The target is translation initiation factor 1A 1 from Archaea, a small protein that helps the ribosome begin making proteins. The site in question combines a lysine-rich helical stretch with neighbouring strands and loops that carry arginines and hydrophobic side chains.

Target sequence: MTLADLKKPTSRATPSTEETFTRVRTPRRENNEILATVESLLGANRLRLRCMDGVVRMGRIPGSMKKKTWIREGDVVIVVPWEFQNEKADVIWKYTRPQVDWLERKGYLKG

The binder is a 119-residue nanobody, which starts as: QVQLAETGGGLVQPGGARTLSCAASESLSSDTDLGWYRQAPGKPRELVAEIFDEDDIEYGDSLKGRFTISRDNAANTVNLQMNNLAPEDTALYYCNAFEITDDGARYYWGQGTQVTVSS

In silico complex, binder last:
């Protein structure tokens, strides 16, 4: 046993800080908001979205979103399907990785 | 609440040109996307053009090169220049504003203005 052994955390449980978030935005059903995962980038600001309602949609990244963030494959987002073309949707929110972990723990991303 | 009013519709001959204008009832936030959509009888409403700023413009797939969207911040308007019109461009044209707030997306629609291209 050396002094170095006493200072090494055995590295097991790293506590998550996700529980300290003030509030993780959740989709508002009254606004037709749906959670989705970005399955692939299609170019020209278009995305293939696997939506939590079971529908695969073509997503659009609005200019207002592009000014705020980059959307990448695997991101979890909130989308709003187009009223007149339900197979298309606008991306209105992107989650950070800790927020996605929170959503998973709370059952929002079942699957 | 923002209200949108379209003008500039009417009857036009094939090959003709027309400019549609949409006026907003109040200044729109910097987070607003503006656009034009159209709906022909018996068809779904489709994107014609959308503009966030001069460097962020999208056109519908079948409309490249004939239509130009612009926004006039001094007049609080968005305009659609349509050239080389054909009968398939006959539709009700809607102005749209879209903004993302902390509480979600807000969509605003005008009542539409009819463009009819005679055969």
């Amino acid at each position: 046993m050396t002094l170095a052994d006493l200072k090494k955390p055995t590295s097991r449980a790293t506590p998550s800080t996700e529980e300290t978030f003030t509030r993780v935005r959740t989709p508002r059903r009254e606004n037709n908001e749906i959670l989705a995962t970005v399955e692939s980038l299609l170019g020209a600001n278009r995305l293939r979205l696997r939506c939590m309602d079971g529908v695969v949609r073509m997503g659009r990244i609005p200019g207002s979103m592009k000014k705020k963030t980059w959307i990448r494959e695997g991101d979890v987002v909130i989308v709003v399907p187009w009223e007149f073309q339900n197979e298309k949707a606008d991306v209105i929110w992107k989650y950070t990785r800790p927020q996605v972990d929170w959503l998973e723990r709370k059952g929002y991303l079942k699957g | 609440q923002v209200q949108l009013a379209e003008t500039g519709g009417g009857l036009v001959q094939p090959g003709g040109a027309r400019t549609l204008s949409c006026a907003a009832s109040e200044s729109l936030s910097s987070d607003t996307d503006l656009g034009w959509y159209r709906q022909a009888p018996g068809k779904p409403r489709e994107l014609v053009a959308e503009i966030f700023d001069e460097d962020d413009i999208e056109y519908g797939d079948s409309l490249k090169g004939r239509f130009t969207i612009s926004r006039d911040n001094a007049a609080n308007t968005v305009n659609l220049q349509m050239n080389n019109l054909a009968p398939e461009d006959t539709a009700l044209y809607y102005c749209n504003a879209f903004e993302i707030t902390d509480d979600g997306a807000r969509y605003y629609w005008g009542q539409g203005t009819q463009v009819t291209v005679s055969s």

Numbering is sequential along each chain and follows no antibody scheme. The structures, like every effect on binding described here, come from computation rather than experiment. Each round makes substitutions in the running best and is compared with it. Substituted residues always belong to the binder, and the partners they touch belong to the target.

## Round 1: Asp102Glu/Tyr107Ala

Q: In the binder's CDR3 loop, Asp102 grazes the target's Arg25, while Tyr107 rests on Val80 and hydrogen-bonds to Asp90. Does Asp102Glu/Tyr107Ala do anything to binding?

A: Yes, it is predicted to weaken it, so the starting design stays. Neither new residue holds a steady contact. Losing tyrosine's ring and hydroxyl is the likely cost, though the two substitutions are not tested apart.

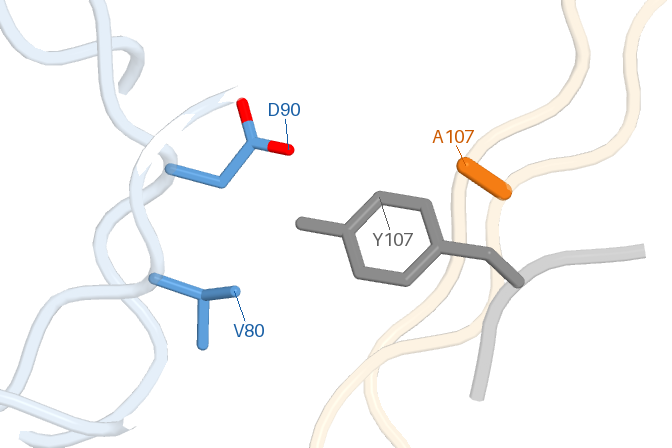
Tyr107Ala beside Val80 and Asp90, with the old side chain gray, the new one orange and target residues blue. Throughout, dashed lines are the polar contacts of just the one model drawn; a bond that most other predictions lack is treated as absent in the text.

## Round 2: Phe98Val

Q: Phe98, in CDR3, lies against Pro62 and Ile92. True or false: Phe98Val would cost the binder some binding.

A: False; predicted binding is retained, and the running best is unchanged. Valine makes no lasting contact, but the binder's Ile100 reaches Pro62 and the CDR3 backbone hydrogen-bonds to the target's Arg25, perhaps compensating.

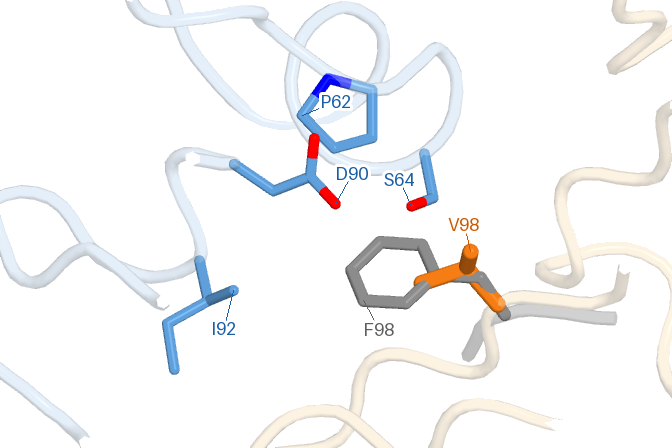
Phe98Val near the target's Pro62 and Ile92.

## Round 3: Ile100Leu/Ala105Ser

Q: In CDR3, Ile100 touches Met65 and Ile92, and Ala105 also meets Ile92. What is your best estimate: does Ile100Leu/Ala105Ser strengthen, weaken or preserve binding?

A: It weakens it greatly, by this estimate, and is dropped. Those contacts all survive, and leucine adds Ser64, so contacts do not explain the loss. Altered branching or a polar serine may suit this hydrophobic patch poorly.

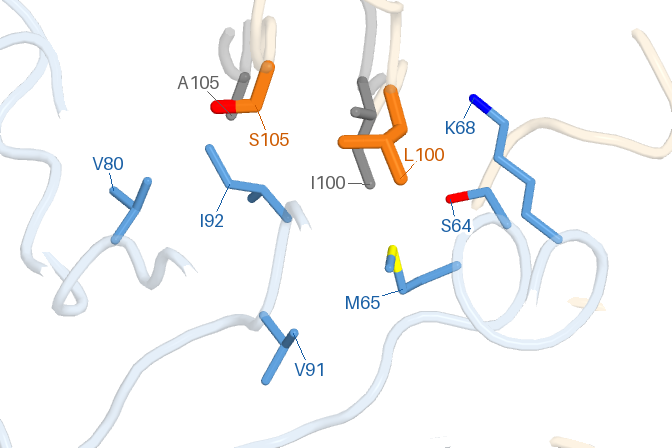
Ile100Leu/Ala105Ser with the target's Ser64, Met65 and Ile92.

## Round 4: Asp33Glu/Ile100Met

Q: Asp33, in CDR1, hydrogen-bonds to Ser64 and the Gly63 backbone; Ile100 sits on Met65 and Ile92. Does Asp33Glu/Ile100Met render the binder less effective?

A: Yes, far less effective in the prediction, and the pair is discarded. Glutamate keeps Gly63 and touches Pro62 but loses the Ser64 bond, while methionine loses Met65. Either longer side chain could be the poor fit.

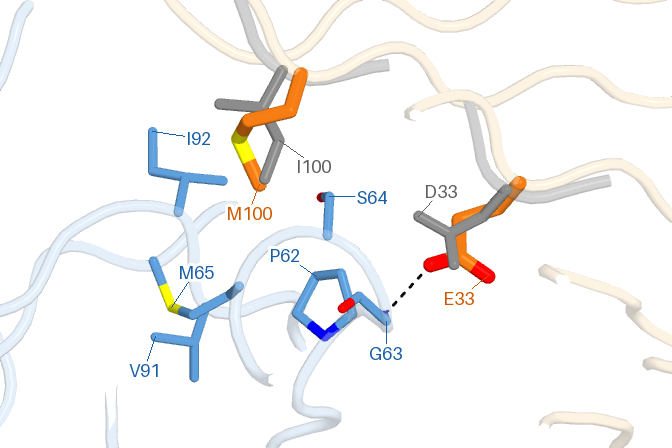
Asp33Glu/Ile100Met around the target's Gly63, Ser64, Met65 and Ile92.

## Round 5: Phe52Pro

Q: Phe52, in CDR2, covers Gly63, Ser64 and Lys67 on the target's helix. If Phe52Pro were made, would binding suffer?

A: Yes, predicted binding suffers badly, so phenylalanine stays. Proline reaches only Gly63. It probably leaves too much of the helix uncovered, and may strain the binder's backbone too.

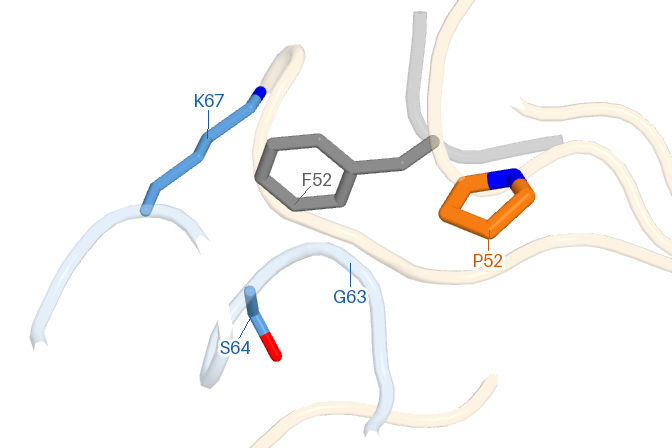
Phe52Pro facing the target's Gly63, Ser64 and Lys67.

## Round 6: Asp56Tyr/Glu58Asp

Q: In CDR2, Asp56 forms a salt bridge with Lys66, and Glu58 with Arg46. Good or bad for binding: Asp56Tyr/Glu58Asp?

A: Good, as modelled, and this becomes the running best. Asp58 keeps the Arg46 bridge. Tyr56 settles against Asn45, Pro62 and Gly63 and hydrogen-bonds to the Ile61 backbone. That broad contact may outweigh the lost salt bridge, although this round cannot divide the credit.

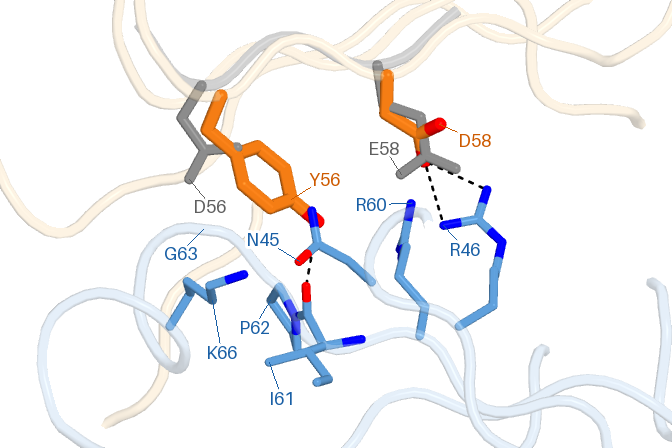
Asp56Tyr/Glu58Asp among the target's Asn45, Arg46, Ile61, Pro62, Gly63 and Lys66.

## Round 7: Tyr107Arg

Q: In the new running best, Tyr107 still hydrogen-bonds to Asp90. Does Tyr107Arg make any difference to binding?

A: Yes, it weakens computed binding and is not kept. Arginine forms a salt bridge with Asp90 but brings its positive charge close to the target's Arg60, which loses its hydrogen bond to the binder's Tyr37. Repulsion plausibly outweighs the new pairing.

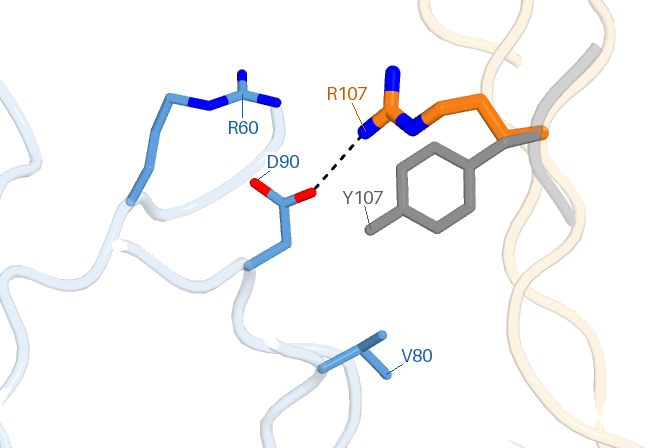
Tyr107Arg with the target's Arg60, Val80 and Asp90.

## Round 8: Asp53Ser

Q: Asp53, in CDR2, pairs with Lys67. True or false: Asp53Ser would give up some binding.

A: False; binding is expected to hold, and the running best stands. Serine has no steady partner, but the binder's Asp31 takes over the salt bridge to Lys67, which may explain the tolerance.

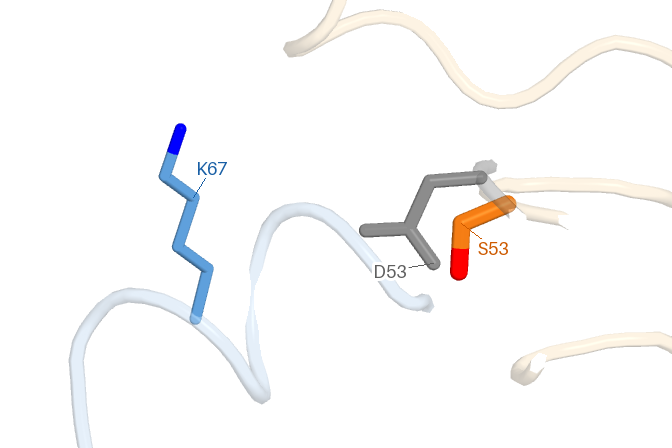
Asp53Ser next to the target's Lys67.

## Round 9: Asp103His

Q: Asp103, in CDR3, hydrogen-bonds through its backbone to Arg28 and Asn31. Would you estimate that Asp103His strengthens, weakens or preserves binding?

A: Preserves it, by this estimate, and it is not adopted. The backbone bond to Asn31 remains, while that to Arg28 goes. With the backbone doing the bonding, the side chain probably matters little.

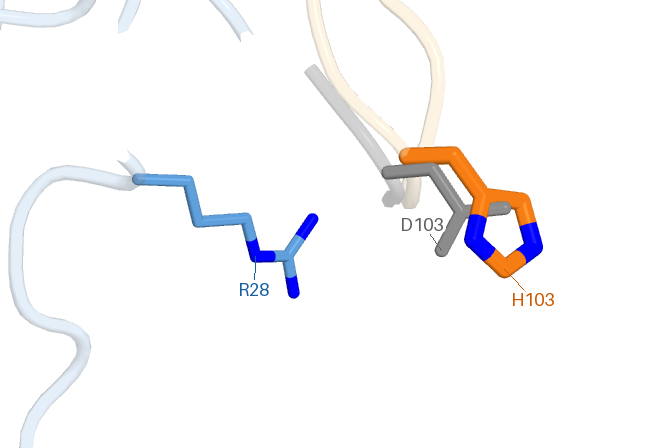
Asp103His near the target's Arg28.

## Round 10: Asp103Tyr/Tyr107His

Q: Asp103 has its backbone bonds to Arg28 and Asn31, and Tyr107 its bond to Asp90. Does Asp103Tyr/Tyr107His make for a less effective binder?

A: Yes, it is predicted to be less effective and is set aside. Tyr103 keeps only Asn31; His107 still bonds to Asp90. As in round 7, the binder's Tyr37 lets go of the target's Arg60. Since position 103 tolerated histidine, suspicion leans toward 107, without proof.

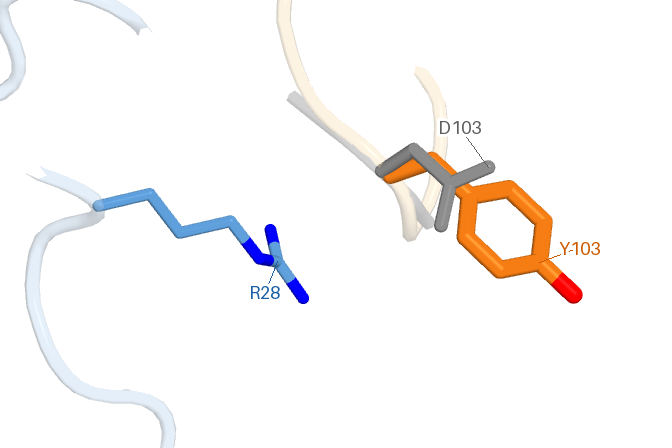
Asp103Tyr near the target's Arg28.

## Round 11: Glu50Phe

Q: Glu50, in CDR2, forms a salt bridge with Arg60. Would binding suffer if Glu50Phe were made?

A: No, predicted binding actually improves, giving a new running best. Phenylalanine lies against Arg60 and Pro62, and the binder's Asp61 gains a salt bridge with the target's Arg46. Aromatic rings pair well with arginine's flat charged group and with proline, and cost less to bury than a carboxylate, which may explain the gain.

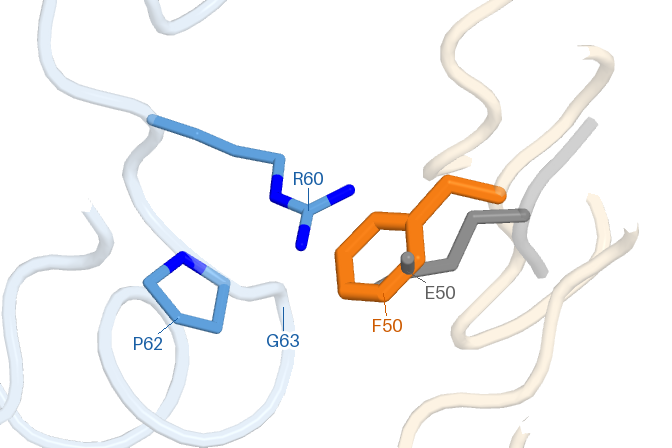
Glu50Phe alongside the target's Arg60, Pro62 and Gly63.

## Round 12: Phe52His

Q: Phe52 still spans Gly63, Ser64 and Lys67. Is Phe52His good or bad for binding?

A: Neither, in the model, so phenylalanine remains. Histidine covers the same residues, although the binder's Asp33 loses its hold on the target's Pro62 and Ser64. Set beside the proline result, this suggests that a flat ring is what counts here.

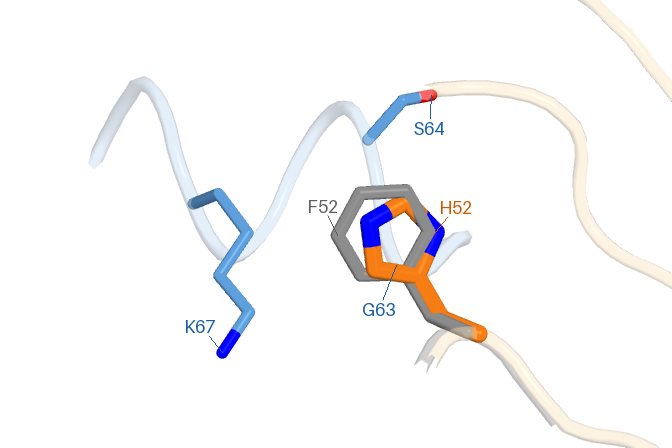
Phe52His facing the target's Gly63, Ser64 and Lys67.

## Round 13: Gly104Tyr

Q: Gly104, in CDR3, only brushes Arg25, Glu33 and Ile92. Does Gly104Tyr affect binding at all?

A: Not really; it is computed to be neutral and is not carried forward. Tyrosine just skims Arg25 and Arg28, and contacts elsewhere come and go. A ring seems to add little without a surface to settle on.

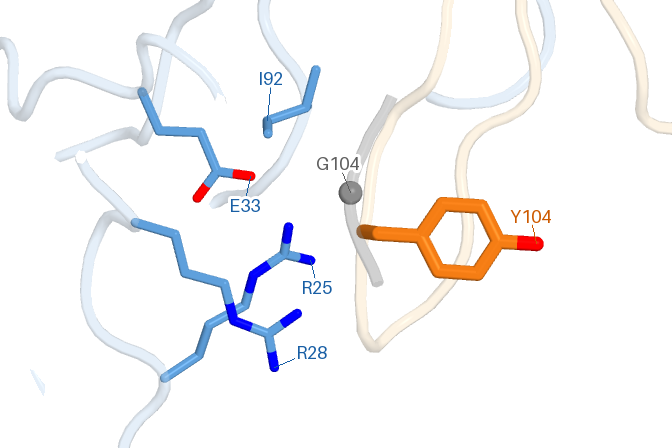
Gly104Tyr near the target's Arg25, Arg28, Glu33 and Ile92.

## Round 14: Tyr56Phe

Q: Tyr56 now lies against Asn45, Pro62, Gly63 and Lys66, hydrogen-bonding to Asn45 and the Ile61 backbone. True or false: Tyr56Phe would cost some binding.

A: False; modelled binding is retained, and tyrosine stays. Phenylalanine loses the hydrogen bonds but keeps all the packing, which suggests that the ring matters more than the hydroxyl.

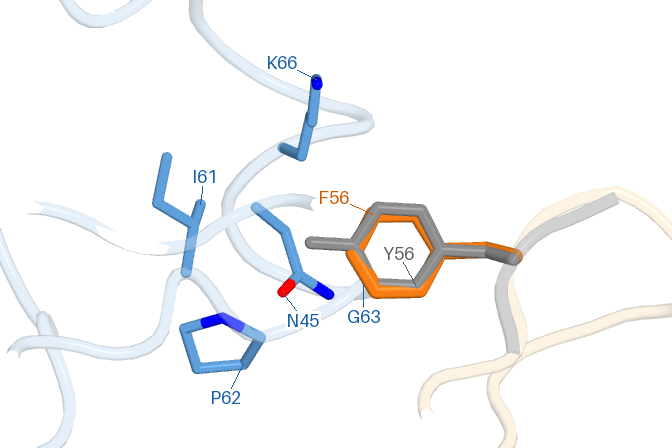
Tyr56Phe with the target's Asn45, Ile61, Pro62, Gly63 and Lys66.

## Round 15: Phe98Leu

Q: Phe98 currently touches Pro62 and Asp90. By your best estimate, does Phe98Leu strengthen, weaken or preserve binding?

A: Strengthens, by this estimate, and it joins the running best. Leucine keeps only Pro62. The binder's Ile100 also reaches that proline, and its Asp102 backbone bonds to the target's Arg25. A smaller side chain may let CDR3 settle. Valine allowed similar shifts in an earlier design without a gain, perhaps because it was too short to touch Pro62.

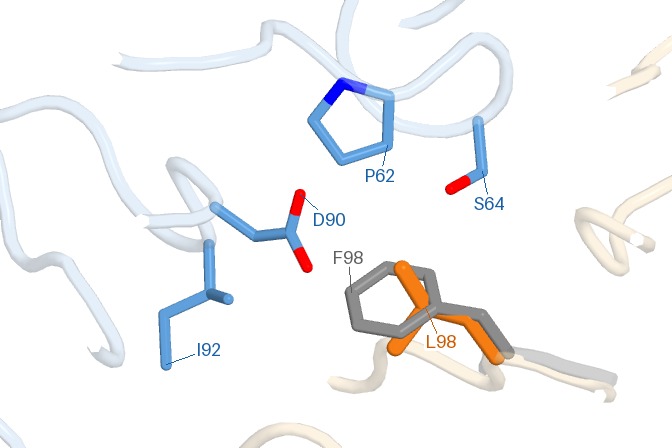
Phe98Leu near the target's Pro62, Asp90 and Ile92.

## Round 16: Asp33Leu/Tyr107Glu

Q: Asp33 nestles against Pro62 and Gly63, hydrogen-bonding to the Gly63 and Ser64 backbone and the Ser64 side chain. Tyr107 contacts Val80 and Asp90. Does Asp33Leu/Tyr107Glu leave the binder less effective?

A: Yes, far less in the prediction, and it is dropped. The complex cannot be modelled reliably, so its contacts are unknown. Leucine's side chain cannot hydrogen-bond, and glutamate might repel Asp90; either could contribute.

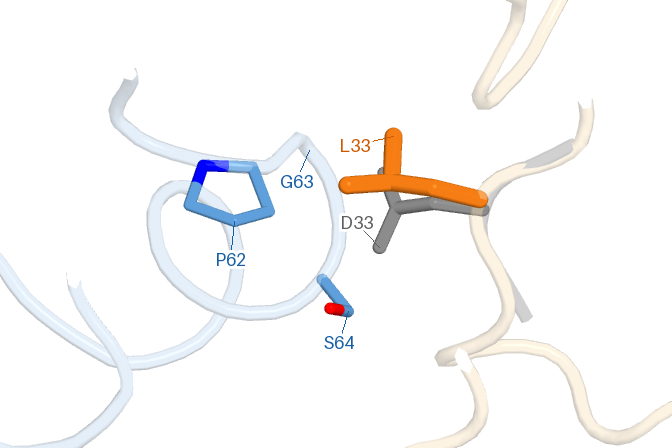
Asp33Leu by the target's Pro62, Gly63 and Ser64, with the variant overlaid on the earlier design's pose.

## Round 17: Tyr56Asp

Q: Tyr56 covers Asn45, Pro62, Gly63 and Lys66 and bonds to the Ile61 backbone. If Tyr56Asp were made, would binding suffer?

A: Yes, predicted binding falls sharply, and tyrosine is kept. Aspartate makes salt bridges with Arg46 and Lys66 and bonds to Asn45, but the ring's packing is gone, and the binder's Asp33 loses its bonds to the target's Ser64. With Asp58 still in place, this points to the ring as the likely source of round 6's gain.

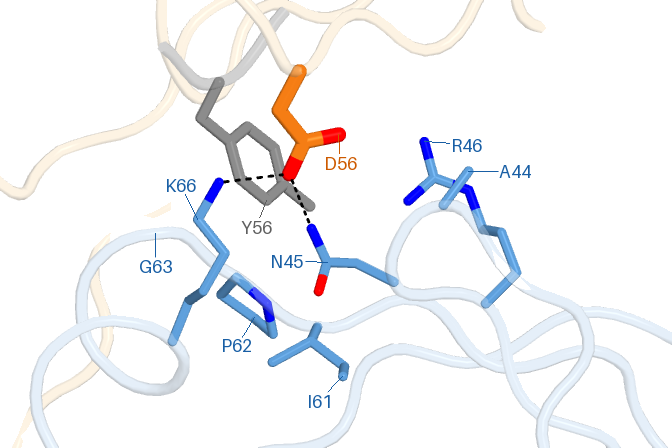
Tyr56Asp among the target's Asn45, Arg46, Pro62, Gly63 and Lys66.

## Round 18: Asp33Gln/Gly104Tyr

Q: Asp33 touches Pro62 and bonds to Gly63 and Ser64, while Gly104 sits loosely by Arg25, Glu33 and Ile92. Good or bad for binding: Asp33Gln/Gly104Tyr?

A: Bad, as computed, so the running best stands. Glutamine keeps Pro62 and the Gly63 bond but loses Ser64, and tyrosine only grazes Arg25. Gly104Tyr alone was neutral in an earlier design, making position 33 the likelier cause. Aspartate's short, charged side chain seems well suited to capping the start of the target's helix.

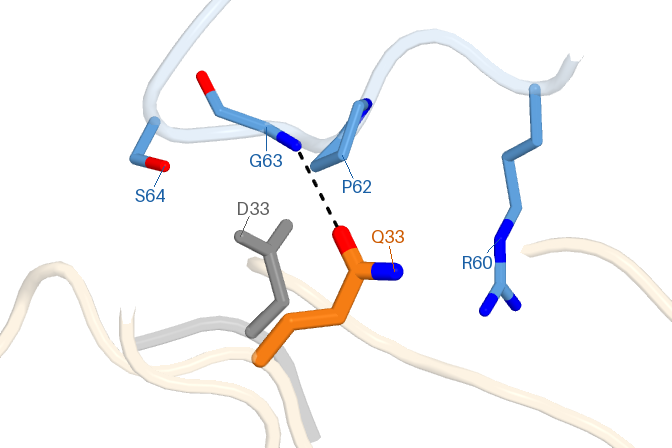
Asp33Gln beside the target's Pro62, Gly63 and Ser64.

## What this target wants

The best design overall comes from round 15. It carries Glu50Phe/Asp56Tyr/Glu58Asp/Phe98Leu and is predicted to bind far better than the start, with a confidently modelled interface.

Final sequence: QVQLAETGGGLVQPGGARTLSCAASESLSSDTDLGWYRQAPGKPRELVAFIFDEDYIDYGDSLKGRFTISRDNAANTVNLQMNNLAPEDTALYYCNALEITDDGARYYWGQGTQVTVSS

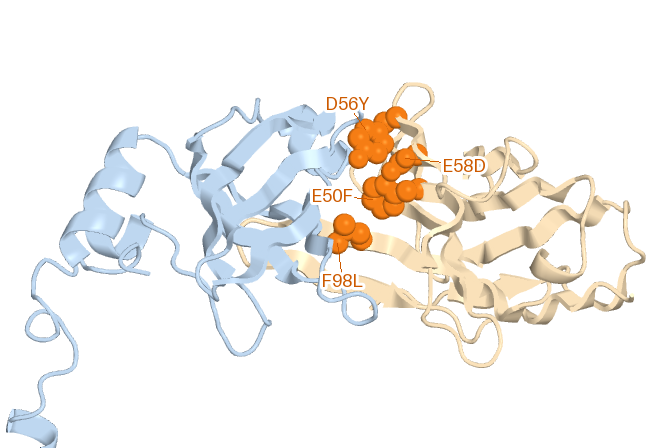
The final complex, with the target pale blue, the binder pale orange and side chains that differ from the start as orange spheres.

The predictions favor flat rings in CDR2 over the target's stretch from Arg60 to Lys67: phenylalanine at binder position 50, phenylalanine or histidine at 52, and tyrosine or phenylalanine at 56. They also favor leucine at 98, against the target's Pro62.

Asp33, Ile100 and Tyr107 look worth keeping, respectively for the start of the target's helix, its Met65 and Ile92 patch, and its Val80 and Asp90. Every variant that changed them fared worse, though only position 107 was tested alone. The binder's Asp58 and Asp61 pair with the target's Arg46, and its framework residues Arg45, Leu47 and Trp109 meet the target's Trp82 and Phe84, but the need for these contacts is untested. Binder positions 53, 103 and 104 appear more forgiving.

The predictions argue against proline at 52, arginine at 107, and probably longer or nonpolar side chains at 33. Although the site is rich in positive charge, they also disfavor acids at 50 and 56, where a well-seated ring is predicted to do better than a salt bridge.